# Side-chain swaps in a minibinder against a KNR4-like protein

The target is the cell wall assembly/cell proliferation coordinating protein, KNR4-like protein, from Eubacteriales.

Target sequence: MTDIIKVINSKDGVIHGKETNENEIKQAELELGLRFADDYRNYIKQFGCMVIGSREITGISSQENYNVVSTTKAQRNYNKNIPENSYVIEQLNIDGIIIWQSSNGEVFQTSPNTAPMKIADSLVEYIQSL

Starting binder sequence: SEEERILEEERKRLREAEQLSPEDFSYQHNGKKGSGSDLKEAIKKLRERREEIIKRRLARLEAQ

All structures and binding effects here are computed predictions, not measurements.

## Variant 1: I6E and R50H

Each variant is compared with the reference, the best design so far, initially the starting binder. Binder Ile6, in helix 1, rests on target Pro112. Binder Arg50, in helix 2, forms a salt bridge with target Glu56 and a hydrogen bond with target Tyr66. In which direction do I6E and R50H shift affinity?

Prediction: Upward; affinity likely rises.

His50 hydrogen-bonds to target Glu56, Glu6 only grazes target Gly96, and binder Lys12 gains a salt bridge with target Glu64. Neither swap can be credited alone, and both enter the reference.

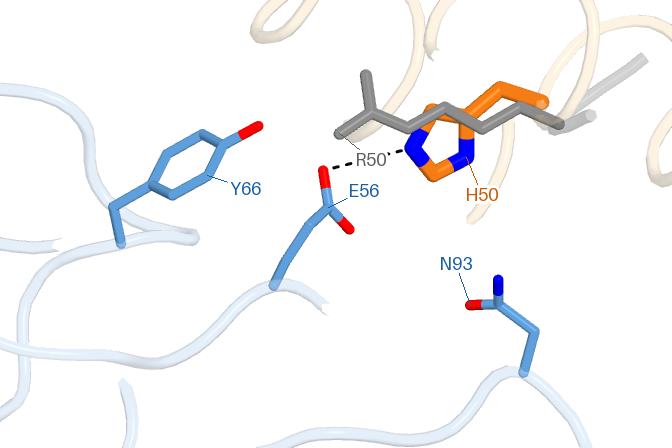
R50H beside target Glu56, Tyr66 and Asn93, with the old side chain gray, the new one orange and target residues blue. In every panel, a dashed line is a polar contact in that particular model; the discussion ignores those that don't recur across predictions.

## Variant 2: L20E

Binder Leu20, in the loop after helix 1, lies against target Tyr66. Would L20E compromise the binder's hold?

Prediction: Yes, likely severely.

Glu20 hydrogen-bonds to target Tyr66 and meets target Gln63, but binder Phe25 and Leu39 lose contact with target Cys49 and Ile15, respectively. The new bond may not repay the cost of drawing a carboxylate out of water. The reference is unchanged.

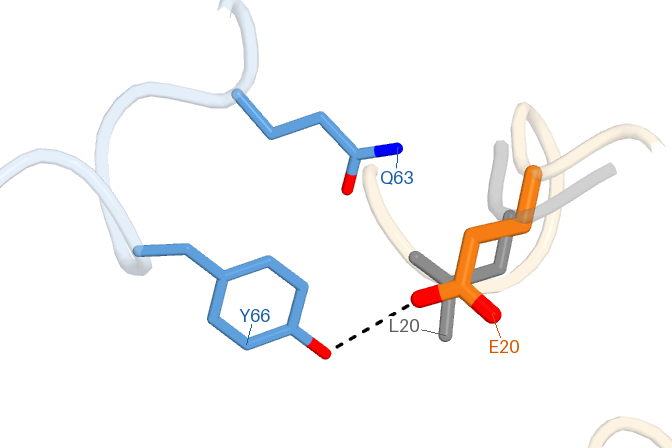
L20E with target Gln63 and Tyr66.

## Variant 3: I53K

Binder Ile53, in helix 2, sits against target Asn93. Which word fits the I53K variant's binding: stronger or weaker?

Prediction: Stronger, as modelled.

Lys53 merely brushes target Ser54, while binder Glu6 gains hydrogen bonds with target Asn93 and Asp95. The benefit may be indirect, with removal of the branched isoleucine letting helix 1 settle against this polar target loop. I53K joins the reference.

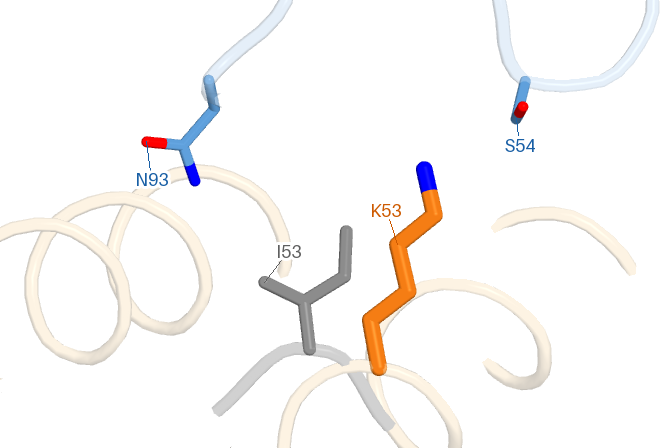
I53K with target Ser54 and Asn93.

## Variant 4: H29R

His29, on the binder's strand, lies against target Asp12 and hydrogen-bonds to its backbone and side chain. Which way does H29R move affinity?

Prediction: Neither way; affinity is likely about unchanged.

Arg29 stays against target Asp12 without the hydrogen bonds, suggesting that they add little net stability. The reference keeps His29.

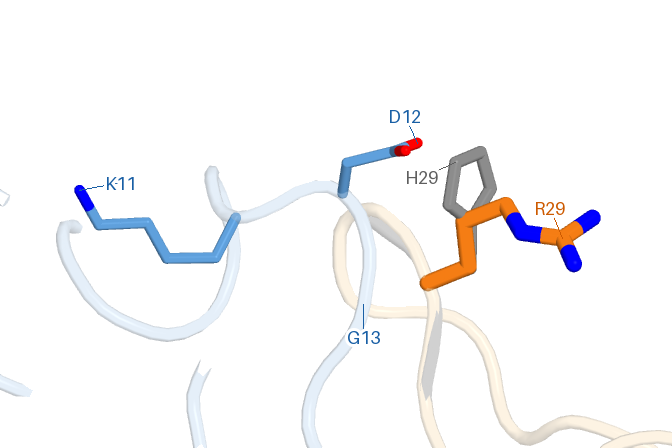
H29R with target Lys11, Asp12 and Gly13.

## Variant 5: L20R

In the reference, the binder's loop residue Leu20 contacts target Gln63 and Tyr66. Would L20R loosen the binder's grip?

Prediction: Yes, probably by a large margin.

Arg20 lies on target Tyr66 and hydrogen-bonds to it, while binder Phe25 parts from target Cys49 and Tyr66. The broad guanidinium group may fit poorly here, though the contacts do not explain so large a drop. The swap is not kept.

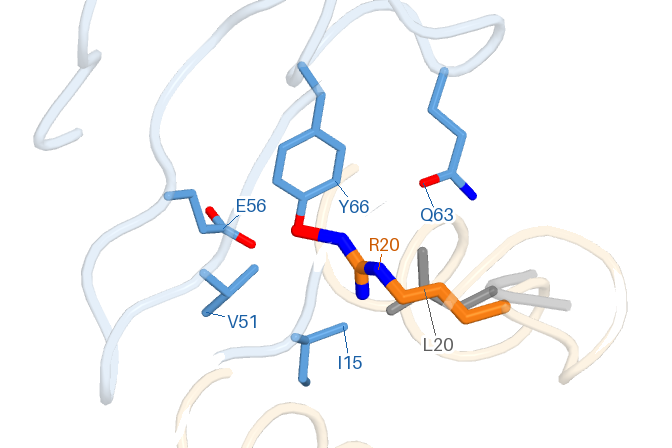
L20R with target Ile15, Val51, Glu56, Gln63 and Tyr66.

## Variant 6: E10R

Binder Glu10, in helix 1, hydrogen-bonds to target Asn93. Is binding with E10R expected to be stronger or weaker?

Prediction: Weaker.

Arg10 rests on target Asn93 and bonds to the backbone of target Leu92 and Asn93, while binder Leu20 loses target Tyr66. Accommodating the longer, oppositely charged side chain may shift the binder unfavorably. Glu10 stays.

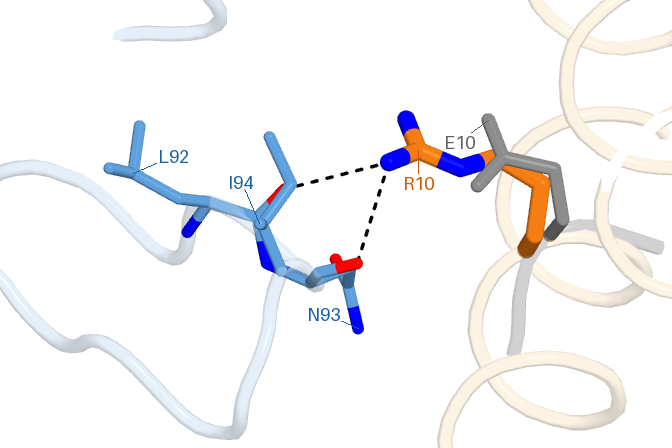
E10R with target Leu92, Asn93 and Ile94.

## Variant 7: E6N and D24Y

Binder Glu6, in helix 1, hydrogen-bonds with target Asn93 and the backbone of target Asp95, close to that aspartate's negative charge. Binder Asp24, in the loop before the strand, forms a salt bridge with target Lys18. In which direction do E6N and D24Y shift affinity?

Prediction: Downward; affinity likely drops.

Asn6 retains only a backbone hydrogen bond with target Asn93. Tyr24 touches target Lys18 but cannot pair with its charge. Either loss could be responsible, and neither swap is kept.

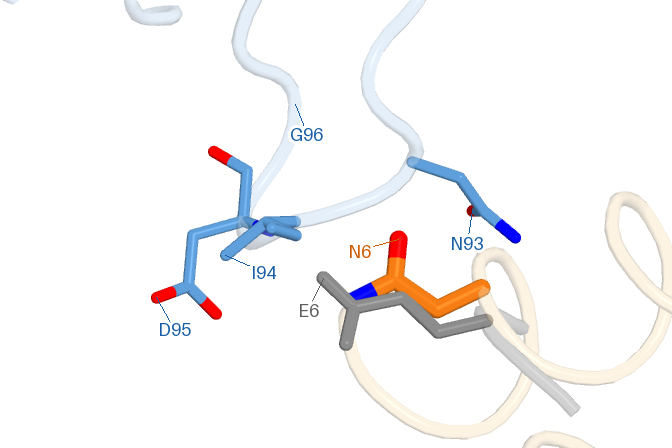
E6N with target Asn93, Ile94, Asp95 and Gly96.

## Variant 8: L20G

Binder Leu20 reaches from its loop to target Gln63 and Tyr66. Would L20G compromise the hold on the target?

Prediction: Yes, a large loss is expected.

Gly20 scarcely reaches target Gln63, and binder Phe25 loses contact with target His16 and Cys49. Removing the side chain probably uncovers target Tyr66 and makes the binder's loop more flexible. The reference stands.

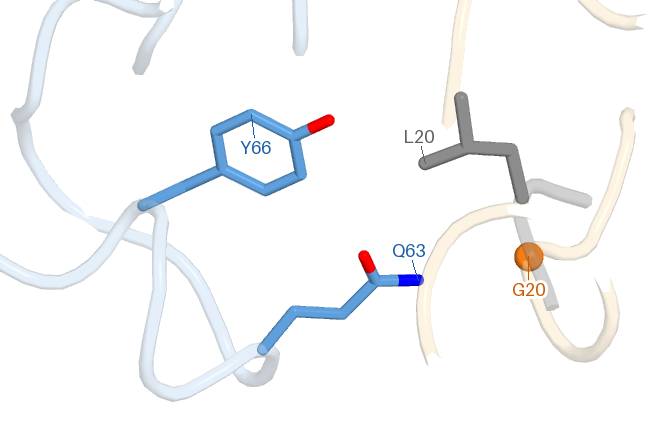
L20G with target Gln63 and Tyr66.

## Variant 9: E10K and F25A

Binder Glu10 bonds to target Asn93 from helix 1. Binder Phe25, just before the strand, nestles among target Ile15, His16, Gly17, Cys49, Gln63 and Tyr66. Pick the word for binding with E10K and F25A: stronger or weaker?

Prediction: Much weaker, as computed.

Lys10 finds no lasting partner, Ala25 only skims target Ile15 and His16, and binder Glu6 loses its bonds to target Asn93 and Asp95. Removing the ring plausibly leaves a cavity, but that cost cannot be separated from the charge reversal. Both swaps are dropped.

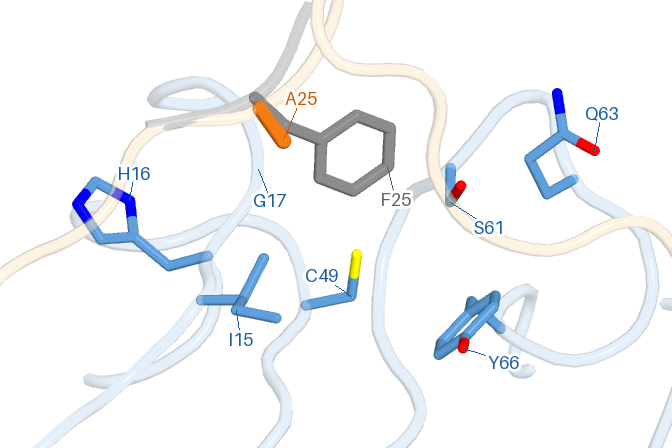
F25A with target Ile15, His16, Gly17, Cys49, Gln63 and Tyr66.

## Variant 10: R57Q

Binder Arg57, late in helix 2, hydrogen-bonds to the backbone of target Asn93. Which way does R57Q shift affinity?

Prediction: Neither way; affinity likely stays about level.

Gln57 makes only glancing contact with target Asn93, but binder Lys53 now bonds to the backbone of target Leu92 and Asn93. This neighboring donor may compensate. The reference retains Arg57.

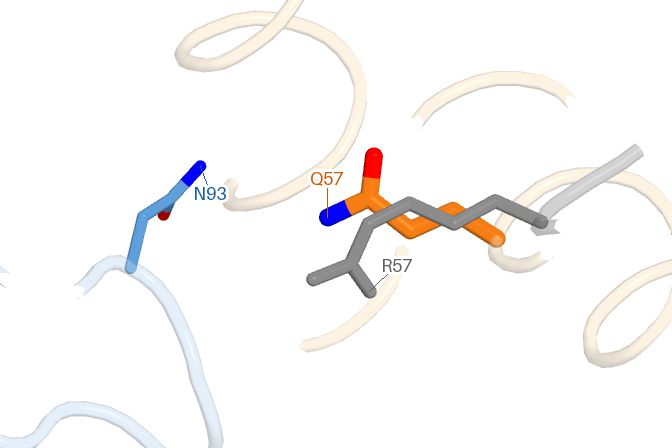
R57Q with target Asn93.

## Variant 11: L46F

Binder Leu46, in helix 2, leans on target Val51. Would L46F weaken the binder's hold?

Prediction: Unlikely; the hold probably stays about the same.

Phe46 keeps target Val51 and extends to target Ser54 and Glu56. There seems to be room for a ring, but these polar neighbors may offer it little hydrophobic reward. Leu46 remains.

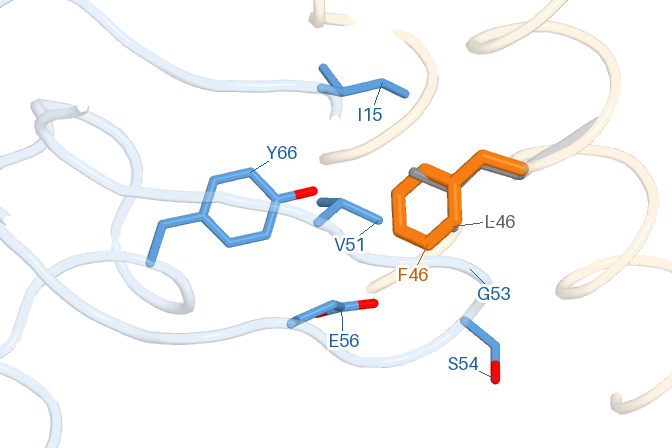
L46F with target residues including Val51, Ser54 and Glu56.

## Variant 12: L20K

Binder Leu20 offers target Gln63 and Tyr66 a purely nonpolar contact from its loop. Is the L20K variant's predicted binding stronger or weaker?

Prediction: Stronger.

Lys20 lies along target Tyr66 and hydrogen-bonds to both it and target Gln63. A slender hydrocarbon chain with a compact amine tip may suit this site in a way that glutamate, arginine and glycine do not. Charge alone is an unlikely explanation, given arginine's result.

Binder Phe25 loses target Cys49 here too, so that loss alone cannot explain the earlier setbacks at this position. L20K enters the reference.

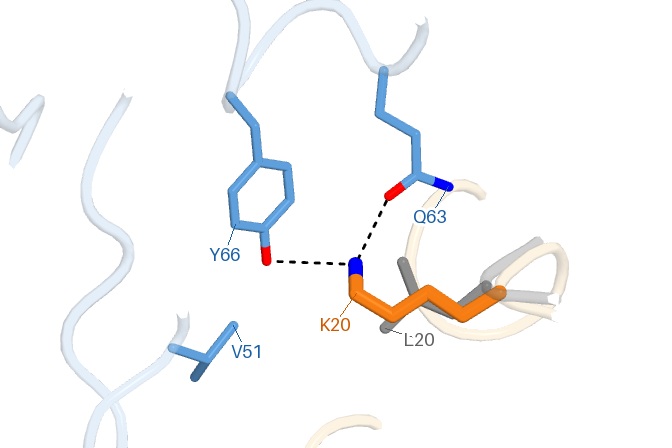
L20K with target Val51, Gln63 and Tyr66.

## Variant 13: F25W

The binder's loop residue Phe25 now touches target Ile15, Gly17 and Gln63. In which direction does F25W move affinity?

Prediction: Downward; affinity likely falls.

Trp25 adds target His16, Cys49 and Tyr66 but gives up target Gln63. Wider contact need not mean a better fit, and the bulkier ring may strain the neighboring strand pairing. Phe25 is retained.

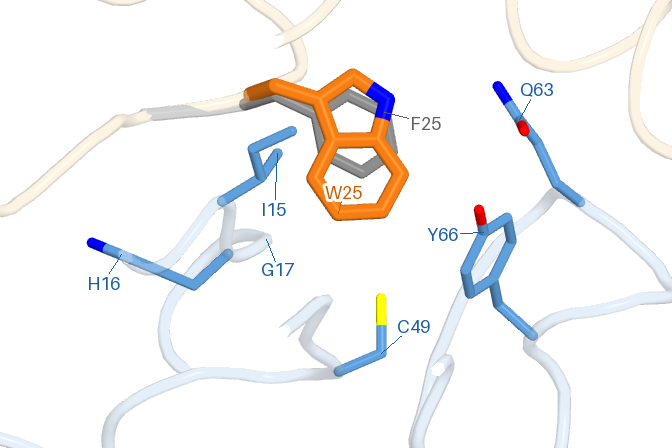
F25W with target Ile15, His16, Gly17, Cys49, Gln63 and Tyr66.

## Variant 14: E9F

Binder Glu9, in helix 1, rests against target Asn93. Would E9F compromise the binder's grip?

Prediction: Probably not; little change is expected.

Phe9 only grazes target Asn65 and Asn93, so the ring apparently finds no pocket to fill on this polar surface. The reference keeps Glu9.

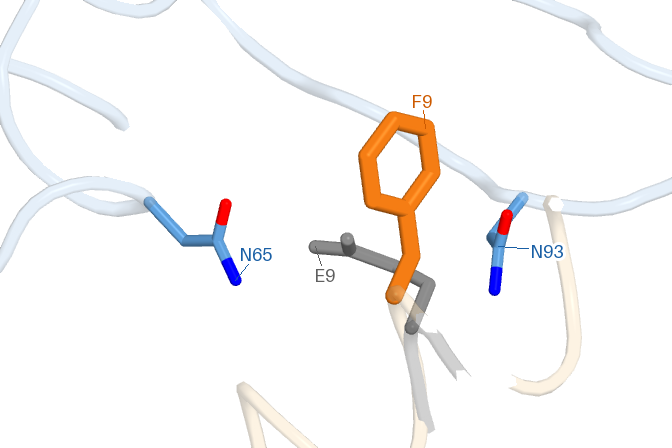
E9F with target Asn65 and Asn93.

## Variant 15: A42L

Binder Ala42, in helix 2, sits against target Ile15. Which describes binding with A42L: stronger or weaker?

Prediction: Far weaker, as modelled.

Leu42 touches target Gly13 as well as Ile15. On the binder's strand, however, Tyr27 loses target Val14 and His29 loses its bond to the backbone of target Asp12. The larger side chain probably acts as a wedge in a space suited to a methyl group. Ala42 stays.

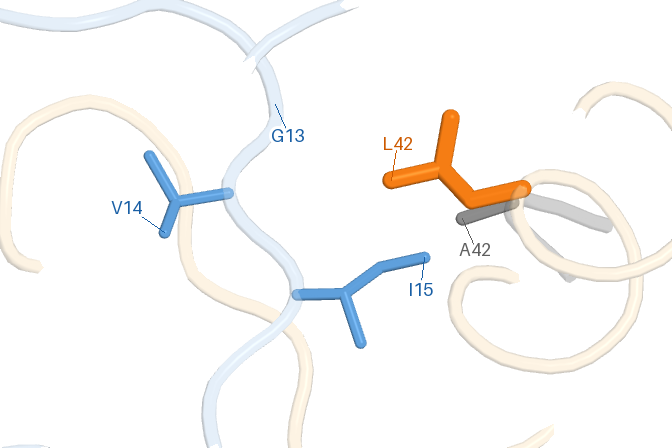
A42L with target Gly13, Val14 and Ile15.

## Variant 16: E9Y and K12L

In the binder's helix 1, Glu9 contacts target Asn93 and Lys12 forms a salt bridge with target Glu64. Which way do E9Y and K12L shift affinity?

Prediction: Neither way; affinity is likely much the same.

Tyr9 hydrogen-bonds to target Asn65 and Gln91, while Leu12 touches target Glu64 without the charge pairing. A gain may offset a loss, or both swaps may matter little. Neither is carried forward.

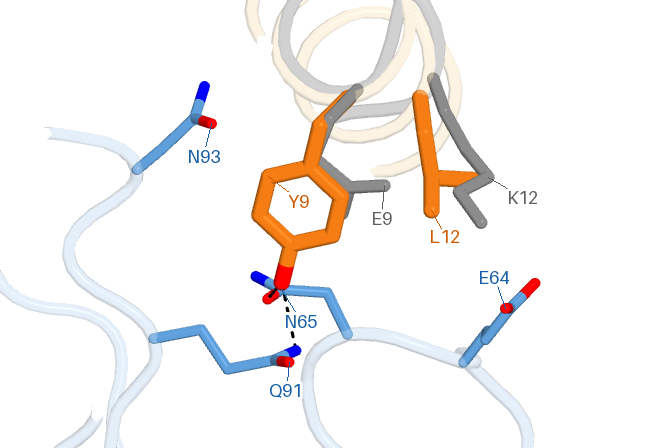
E9Y and K12L with target Glu64, Asn65, Gln91 and Asn93.

## Variant 17: D24G

The binder's loop residue Asp24 pairs its charge with target Lys18. Would D24G undermine the binder's hold?

Prediction: Yes, likely to a large degree.

Gly24 makes only faint contact with target His16, Gly17 and Lys18, and binder Glu16 loses hydrogen bonds with target Gln63 and Glu64. The missing salt bridge is a plausible cause, consistent with the earlier variant containing D24Y, and glycine may also loosen the loop. Asp24 remains.

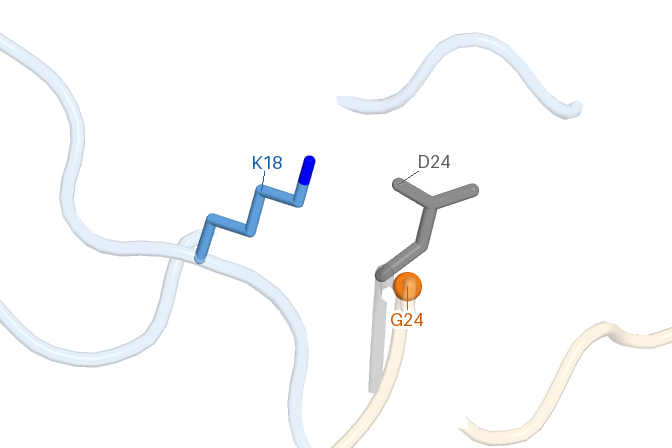
D24G with target Lys18.

## Variant 18: N30L

Binder Asn30, in the loop after the strand, shares a backbone-to-backbone hydrogen bond with target Lys11. Is binding with N30L expected to be stronger or weaker?

Prediction: Neither; about equal.

Leu30 preserves that bond and adds contact with target Asp12. The swap is probably tolerated because this position works through its main chain. The reference keeps Asn30.

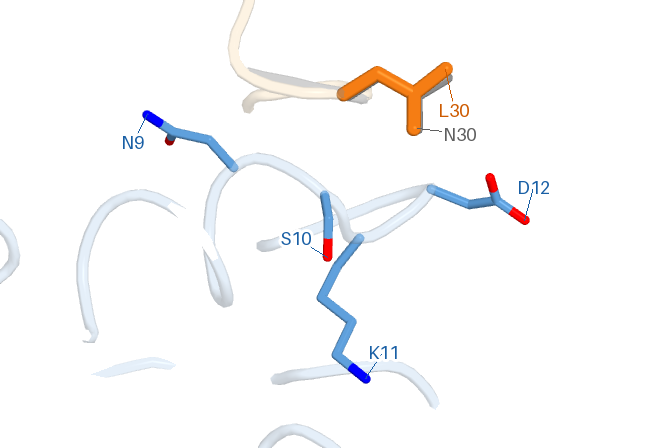
N30L with target Asn9, Ser10, Lys11 and Asp12.

## The final design: I6E, L20K, R50H and I53K

The best design overall is variant 12, which carries I6E, L20K, R50H and I53K. It is predicted to bind far better than the starting binder, and its interface is modelled with confidence.

Final binder sequence: SEEERELEEERKRLREAEQKSPEDFSYQHNGKKGSGSDLKEAIKKLRERHEEKIKRRLARLEAQ

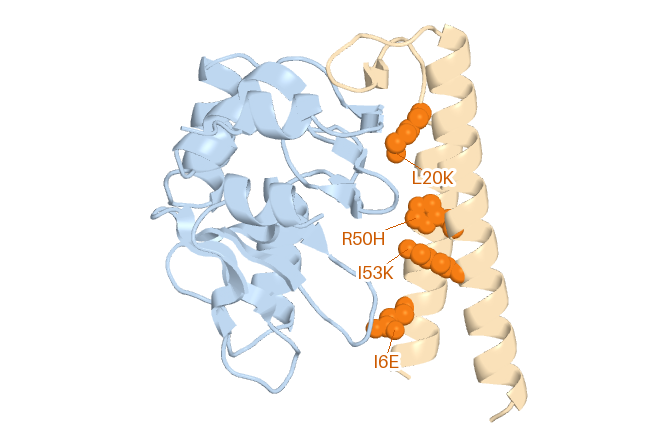
The whole final complex, with the target pale blue, the binder pale orange and side chains that differ from the start as orange spheres.

## What this target wants from a binder

The predictions favor a binder whose backbone, from Ser26 to Gly31, pairs with the target between Asn9 and His16. Close fit around target Ile15 appears important, with phenylalanine at binder position 25 and a small residue, alanine, at 42. In the binder's loop, they favor aspartate at 24 to pair with target Lys18, and lysine at 20 to lie along target Tyr66 while bonding to it and target Gln63.

The favored helices are largely polar where they meet the target. Binder Glu6 and Glu10 engage the target loop around Asn93, binder Arg13 and His50 meet target Glu56, and lysine is preferred to isoleucine at binder position 53. Support for Glu6 and His50 comes from paired swaps, and for Arg13 from modelled contacts alone.

The predictions argue against added bulk at binder positions 25 and 42, glycine at 20 or 24, glutamate or arginine at 20, and arginine at 10. They are largely indifferent to the swaps tried at 9, 29, 30, 46 and 57, and to K12L paired with E9Y. Across the interface, they favor side chains that fit the available space over those that simply touch more of the target.